The starting design was a nanobody modelled against a DUF1488 domain-containing protein.

Target sequence: MAQSVLFAVDYNQAPFCIVRAGDFRQAIKVASSFLAMPVAGSDEWRGPTPDEVAKLRARRPIDKERYAFAVMQTQFSAGGEVELSAIPLGRTA

Starting design: QVQLVESGGGLVQVGGSLRLSCVVSGSIPFIVHMGWYRQAPGKRREMVADISAFGTLTYAGSVKGRFTISRDNAKKTSYLQMNNVKPEDTGVYYCRLLSGDDYWGQGTQVTVSS

Here is the predicted structure of the unmutated complex.
């Protein structure tokens, strides 16, 4: 089993999400999935654009962010069988 | 195994209200989107309402102001409150979940009668 740790990901220099990943590149990939949007009149997704992905920056989380992740893990996955892979921190429009 | 179970569908009079529920069972790593989609006979399945991981709400124009999507993360449940329903709201309503993969429920019939 590959080791995974928490990363914080900023979008446009503001906190965006915390993700569990094996490295910074994977953290960006997971974070980019939060940029998907539903498409009116269909059942398709509009995926993230290259410009949107370019605004993502992965870093190590601070303690406040680690605590936020732990709280959501407890609420989301009672019993702890499946670790939560990501939580939102906030998003600037 | 991940399963989405819809409930609350049925017959409703024009102008009436109906509340759909979707419960997610099983273990999933994260939820990017939860949503409701519908399909009338002979038509494509289309988005009705969506709520993102950040709480961003998206509605089809035809239901905005009448339908409200919400979610309860602790219960892993999504709700669709349908108010002031119209005949064109008739169809099979599907719960959808985006979490790495796309997951769909089996669908619940909503029939609007005069």
């Amino acid at each position: 089993m590959a080791q995974s740790v928490l990363f914080a990901v900023d979008y446009n220099q503001a906190p965006f999400c915390i993700v569990r990943a094996g490295d910074f590149r994977q953290a960006i990939k997971v974070a980019s999935s939060f940029l998907a949007m539903p498409v009116a009149g269909s059942d398709e997704w509009r995926g993230p654009t290259p410009d949107e992905v370019a605004k993502l920056r992965a870093r190590r989380p601070i303690d406040k962010e680690r605590y936020a992740f732990a709280v959501m893990q407890t609420q989301f996955s009672a019993g702890g069988e499946v670790e939560l892979s990501a939580i939102p921190l906030g998003r600037t429009a | 195994q991940v399963q989405l179970v819809e409930s609350g569908g049925g017959l409703v009079q024009v102008g009436g209200s109906l509340r759909l529920s979707c419960v997610v069972s099983g273990s999933i790593p994260f939820i990017v989107h939860m949503g409701w989609y519908r399909q009338a006979p002979g038509k494509r399945r289309e988005m009705v309402a969506d709520i993102s991981a950040f709480g961003t709400l998206t509605y089809a124009g035809s239901v905005k102001g009448r339908f409200t999507i919400s979610r309860d993360n602790a219960k892993k449940t999504s709700y669709l409150q349908m108010n002031n329903v119209k005949p064109e709201d008739t169809g099979v309503y599907y719960c959808r979940l985006l979490s790495g993969d796309d997951y769909w429920g089996q669908g619940t019939q909503v029939t609007v009668s005069s």

Every structure here was computed, and every statement about binding was inferred from those models without any measurement. Residues are numbered sequentially along each chain, not by an antibody scheme.

The nanobody used both its loops and its framework. In CDR1, P29 paired its backbone with target S85, while V32 joined A53 and F54 of CDR2 against target F34. Binder H33 and the CDR3 residues R96, L98 and D102 gathered around target W45. The framework lay along the target loop from P38 to D43, where binder R45 formed a salt bridge with target D43.

## Candidate 1: I31R/A53L

I31R/A53L gave a far poorer predicted binder than the start. In CDR1, I31 had grazed target F34 and F76, and in CDR2, A53 had rested on F34. The candidate could not be placed reliably. A charge beside aromatic rings or crowding by the larger leucine might have been responsible.

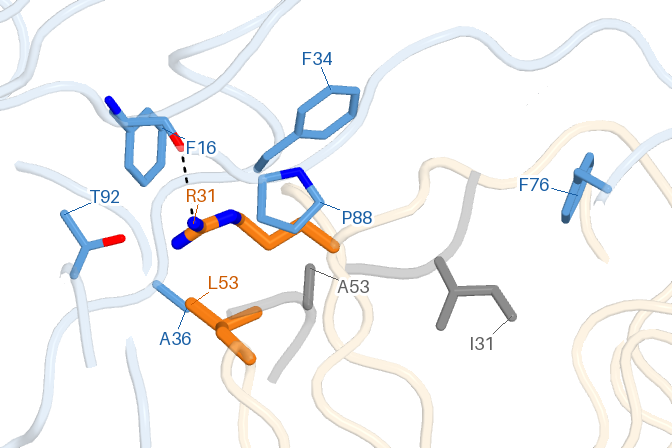
A53L and I31R are shown near target F16, F34, F76 and P88, with old side chains gray, new ones orange and target residues blue. Each close-up shows one of several predicted models, with close polar atoms joined by dashes; the text goes by what most predictions agree on, which may be fewer bonds.

## Candidate 2: F30Y/T56R

With F30Y/T56R, the nanobody became a much poorer predicted binder. F30 in CDR1 had lain against target S85, whereas T56 in CDR2 had no lasting contact. No dependable pose emerged to distinguish the effect of the added hydroxyl from that of the added charge.

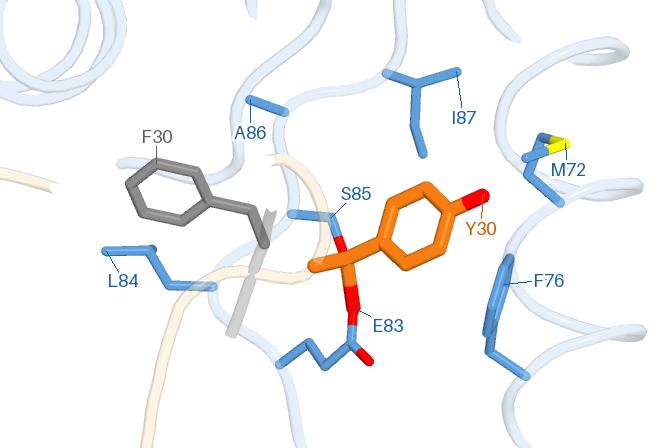
F30Y is shown with target F76, L84, S85 and A86.

## Candidate 3: L98F/D102N

The CDR3 pair L98F/D102N made a poorer predicted binder. Both original residues had engaged target W45, L98 by packing and D102 by a hydrogen bond. A neutral amide may have accepted that bond less well than a carboxylate, but the new pose was too uncertain to tell.

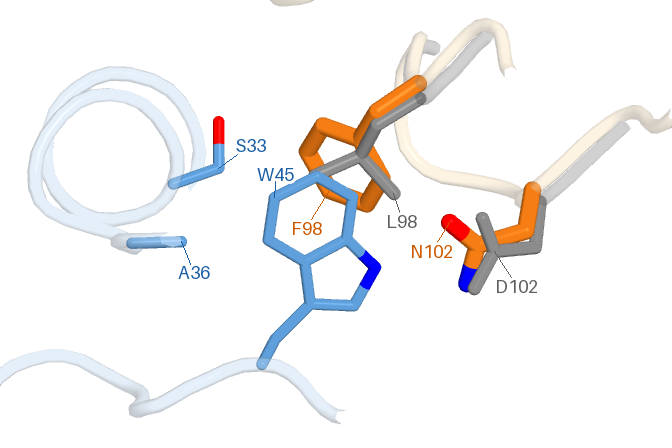
L98F and D102N are laid onto the earlier pose beside target S33, A36 and W45.

## Candidate 4: S27Y/D50E

S27Y/D50E was a far poorer predicted binder. S27 in CDR1 had only brushed target E81 and V82, while D50 in CDR2 had sat against target P38. Both side chains grew without altering their charge, which suggested a problem of fit, although no trustworthy pose confirmed it.

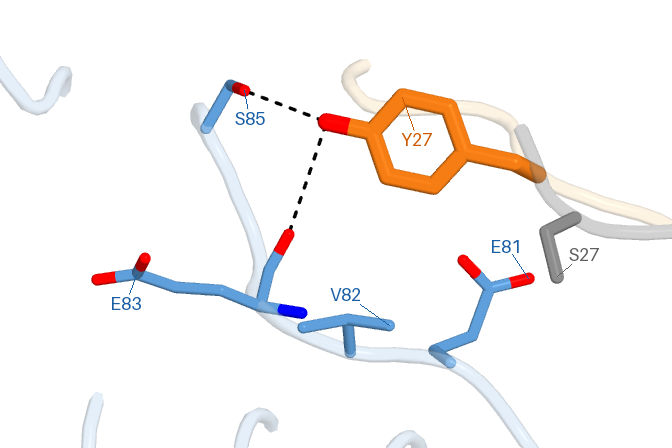
S27Y appears with target E81, V82, E83 and S85.

## Candidate 5: S27I/I28L

The adjacent CDR1 changes S27I/I28L produced a much poorer predicted binder. The first put a hydrophobic group where serine had skimmed target E81 and V82. The second moved the branch point of a side chain that had leaned on target F76. With the new placement unresolved, the contacts offered no explanation.

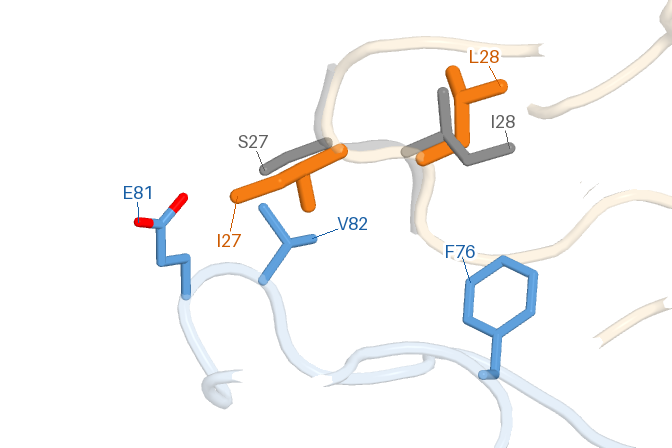
S27I and I28L are overlaid on the earlier pose near target F76, E81 and V82.

## Candidate 6: I31A/R96W

I31A/R96W yielded a far poorer predicted binder, with no settled pose. In CDR3, R96 had donated a hydrogen bond to the backbone of target D43 and lain against W45. A rigid indole probably could not reproduce both roles, though alanine also trimmed the CDR1 side chain that had just reached target F34 and F76.

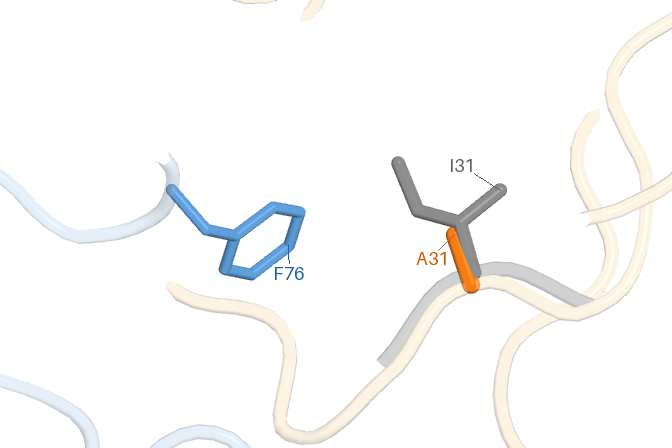
I31A is laid onto the earlier pose beside target F76.

## Candidate 7: P29K/I31F

Changing CDR1 by P29K/I31F left a much poorer predicted binder of uncertain orientation. Lysine could in principle have kept the backbone bond from P29 to target S85, so its long, charged side chain was one suspect. The other was the new ring at position 31, where isoleucine had lightly met target F34 and F76.

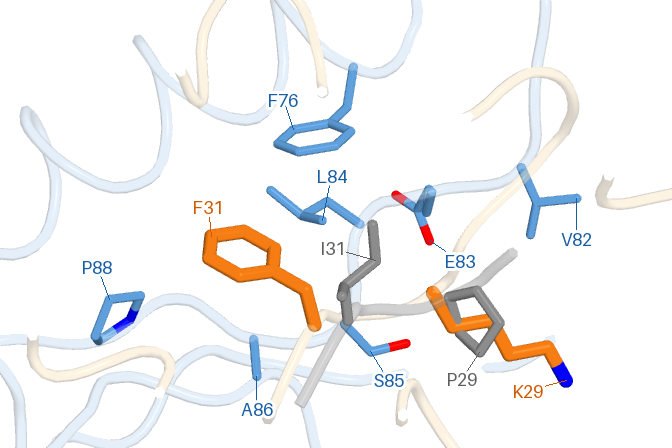
P29K and I31F are shown with target F76, V82, S85 and P88.

## Candidate 8: F30L/D50R

F30L/D50R proved a far poorer predicted binder, and the start remained the working design. The changes removed the CDR1 ring beside target S85 and placed a longer, oppositely charged CDR2 residue where D50 had met target P38. No reliable pose showed which mattered more.

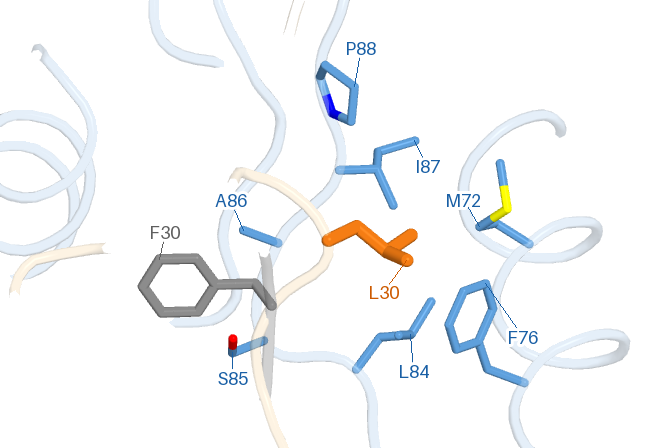
F30L appears among target F76, L84, S85 and A86.

## Candidate 9: P29S/S52N

P29S/S52N was a better predicted binder and became the working design. In CDR1, S29 kept the backbone pairing with target S85 and added further hydrogen bonds to that residue. Serine offers a hydroxyl and a backbone NH, both absent from proline, which plausibly suited this polar partner. Position 52 in CDR2 made no steady contact before or after, but the two changes were never separated.

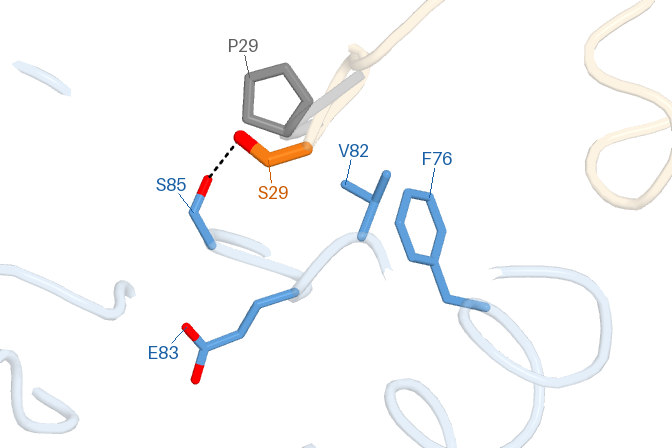
P29S is shown with target F76, V82, E83 and S85.

## Candidate 10: S29T/D102R

Against the new working design, S29T/D102R was a poorer predicted binder. T29 kept most of the bonding to target S85. In CDR3, R102 exchanged the hydrogen bond to target W45 for packing and formed a salt bridge with target E44. Binder R96 also reached E44, and H33 and D50 gained contacts with target A36 and W45, respectively, but framework R45 lost its backbone pairing with target D43. The new contacts apparently did not repay those lost.

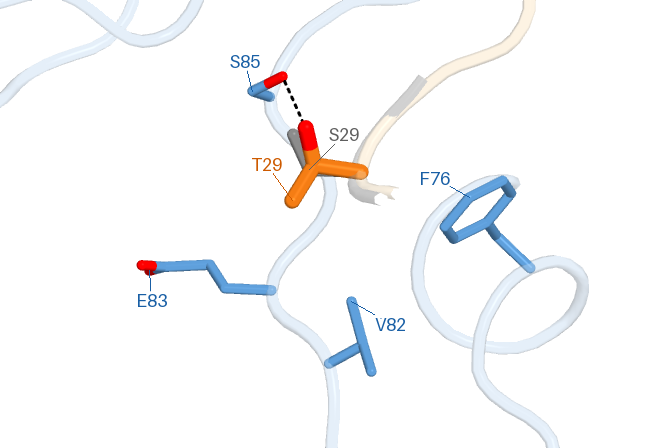
S29T appears beside target F76, V82, E83 and S85.

## Candidate 11: F54V/R96Y

F54V/R96Y resulted in a much poorer predicted binder that could not be confidently positioned. F54 in CDR2 had spanned target F16, F34 and P88, a hydrophobic patch probably too broad for valine. Tyrosine, meanwhile, lacked the flexible reach with which R96 had served target D43 and W45.

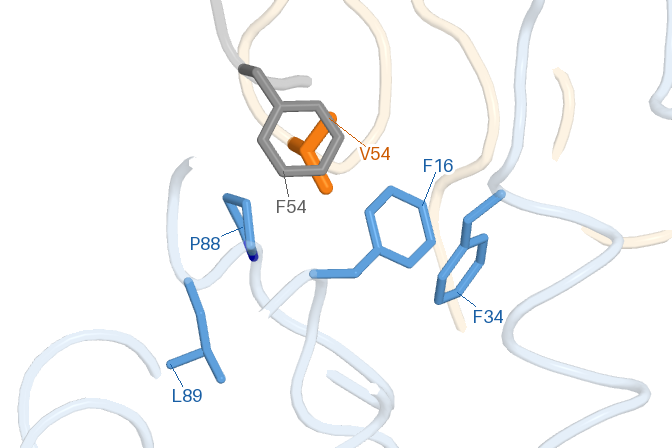
F54V is shown with target F16, F34, P88 and L89.

## Candidate 12: S29K/D50E

The pair S29K/D50E made a far poorer predicted binder, again without a dependable pose. Lysine removed the hydroxyl beside target S85, and glutamate lengthened the side chain at target P38. Each residue had appeared in an earlier poorer candidate, which cast suspicion on both without isolating either.

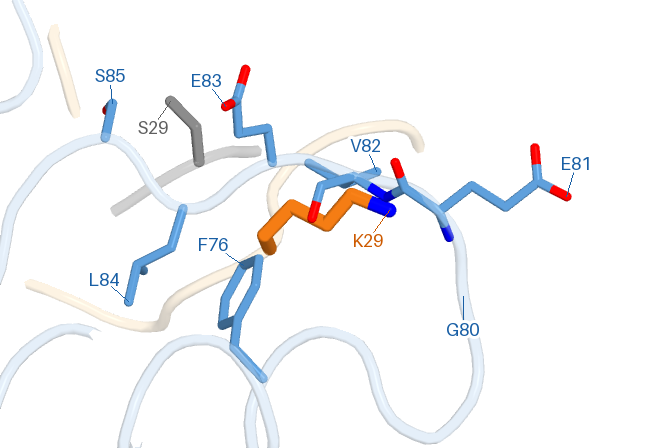
S29K is overlaid on the earlier pose near target F76, V82, E83 and S85.

## Candidate 13: F30L/F54L

F30L/F54L was a much poorer predicted binder. In the working design, F30 had lain against target V30, F34 and A86. In the candidate's shifted pose, L30 met target F76 and L84 instead, and L54 retained only F16. Binder I31 moved onto target F34 as V32 left it, S29 lost its backbone pairing with target S85, and R45 its packing against target D43. The two rings had probably helped hold the interface in register.

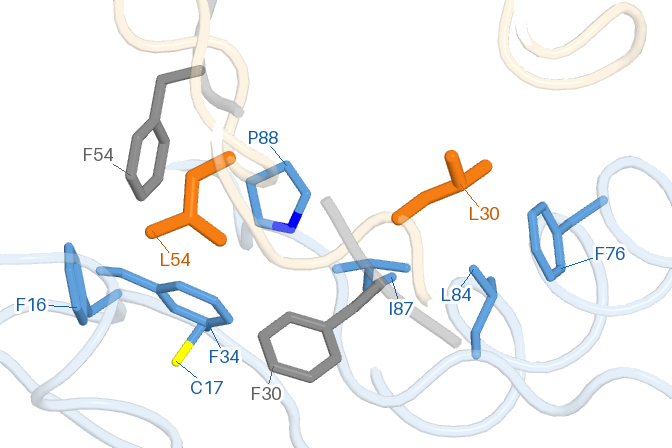
F54L and F30L are shown with target F16, F34, F76, L84 and P88.

## Candidate 14: F30Y/L98Y

F30Y/L98Y gave a better predicted binder, and both changes were carried forward. Y30 kept the contacts with target V30, F34 and A86. In CDR3, Y98 extended beyond target W45 to S33 and A36, and D102 added packing against W45. The broader ring at position 98 offered a plausible, though unisolated, explanation. F30Y had also been part of candidate 2, so its value was uncertain and perhaps depended on context.

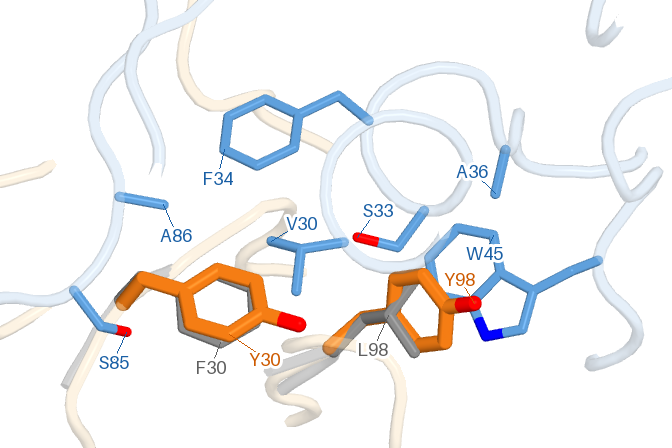
F30Y and L98Y appear with target V30, S33, F34, A36, W45 and A86.

## Candidate 15: S29L/L57I

S29L/L57I turned this working design into a poorer predicted binder. L29 preserved the backbone pairing with target S85 but lost the side-chain hydrogen bond, a likely cost. Position 57 in CDR2 had no persistent contact in either form. Binder K76 traded packing on target F76 for a salt bridge with E81, while Y98 and D102 lost their packing against target S33 and W45, respectively.

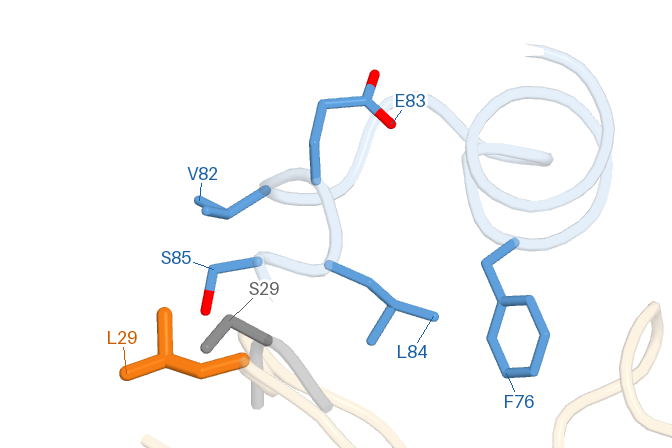
S29L is shown near target F76, V82, L84 and S85.

## Candidate 16: Y30F/G100E

With Y30F/G100E, the result was a far poorer predicted binder. The pose moved, and F30 kept target F34 but exchanged V30 and A86 for P88. In CDR3, position 100 went from grazing target S33 to grazing P88, and the packing of Y98 on target S33 and D102 on target W45 disappeared. Since phenylalanine had earlier made the same contacts as Y30, replacing the flexible glycine may have driven the shift.

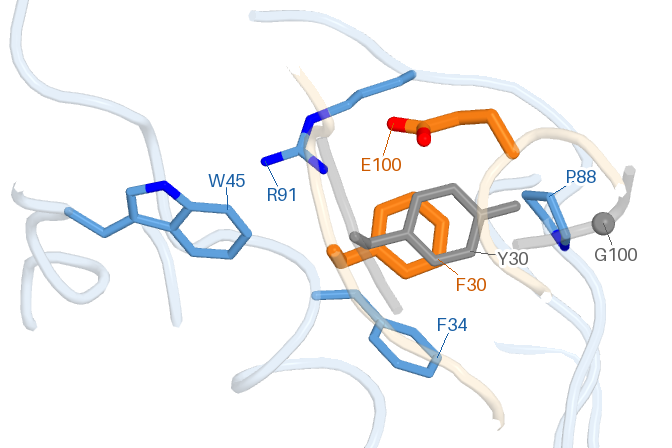
Y30F and G100E are shown with target F34, W45, P88 and R91, with the old binder laid onto the new pose.

## Candidate 17: H33E/F54L

H33E/F54L produced a much poorer predicted binder whose placement was unresolved. H33 in CDR1 had hydrogen-bonded to the backbone of target A36 and rested against W45, a combination glutamate was unlikely to reproduce. Leucine also removed the CDR2 ring from target F16, F34 and P88.

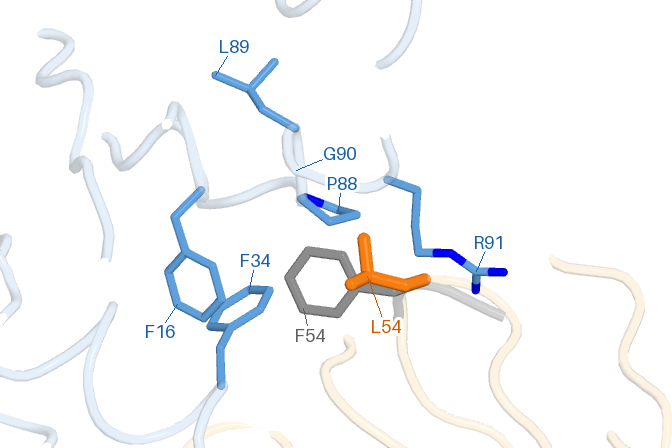
F54L is laid onto the earlier pose beside target F16, F34 and P88.

## Candidate 18: F54R/R96A

F54R/R96A was a far poorer predicted binder, with no reliable pose. Arginine brought a charge to the position facing target F16, F34 and P88, and alanine removed the side chain that had linked target D43 and W45. Either could have accounted for the loss.

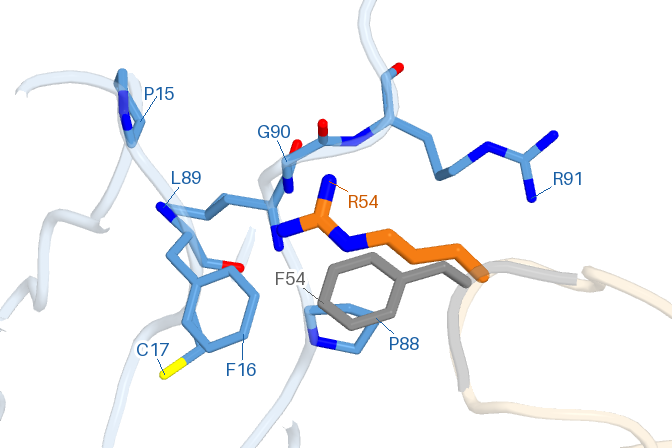
F54R appears with target F16, P88, L89 and R91.

## What the predictions favored

Candidate 14 was the best design overall. It carried P29S/F30Y/S52N/L98Y and was a far better predicted binder than the start, with a confidently modelled interface.

Final design: QVQLVESGGGLVQVGGSLRLSCVVSGSISYIVHMGWYRQAPGKRREMVADINAFGTLTYAGSVKGRFTISRDNAKKTSYLQMNNVKPEDTGVYYCRLYSGDDYWGQGTQVTVSS

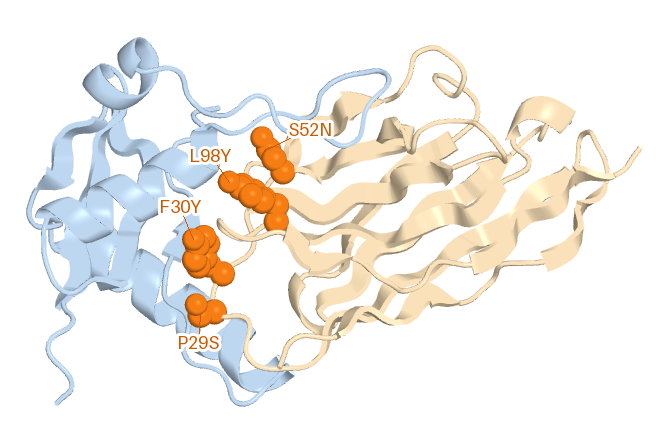
The whole final complex is shown with the target pale blue, the binder pale orange and the side chains that differ from the start as orange spheres.

Because changes always came in pairs, the preferences at single positions remained inferences. Around target F34, the predictions favored aromatic rings at binder positions 30 and 54, with compact V32 and A53 alongside. At target S85, they favored a small hydrogen-bonding serine at binder position 29. Target W45 was best served by binder H33, R96, Y98 and D102, which combined packing with directed hydrogen bonds. Binder D50 rested on target P38, and the unchanged framework residues Y37, R45, E46, M47 and W104 held the target loop from G41 to D43.

The predictions disfavored candidates that replaced either ring with an aliphatic or charged side chain, enlarged binder S29, D50 or G100, or gave up H33, R96 or D102. New salt bridges did not rescue candidates that lost existing hydrogen bonds.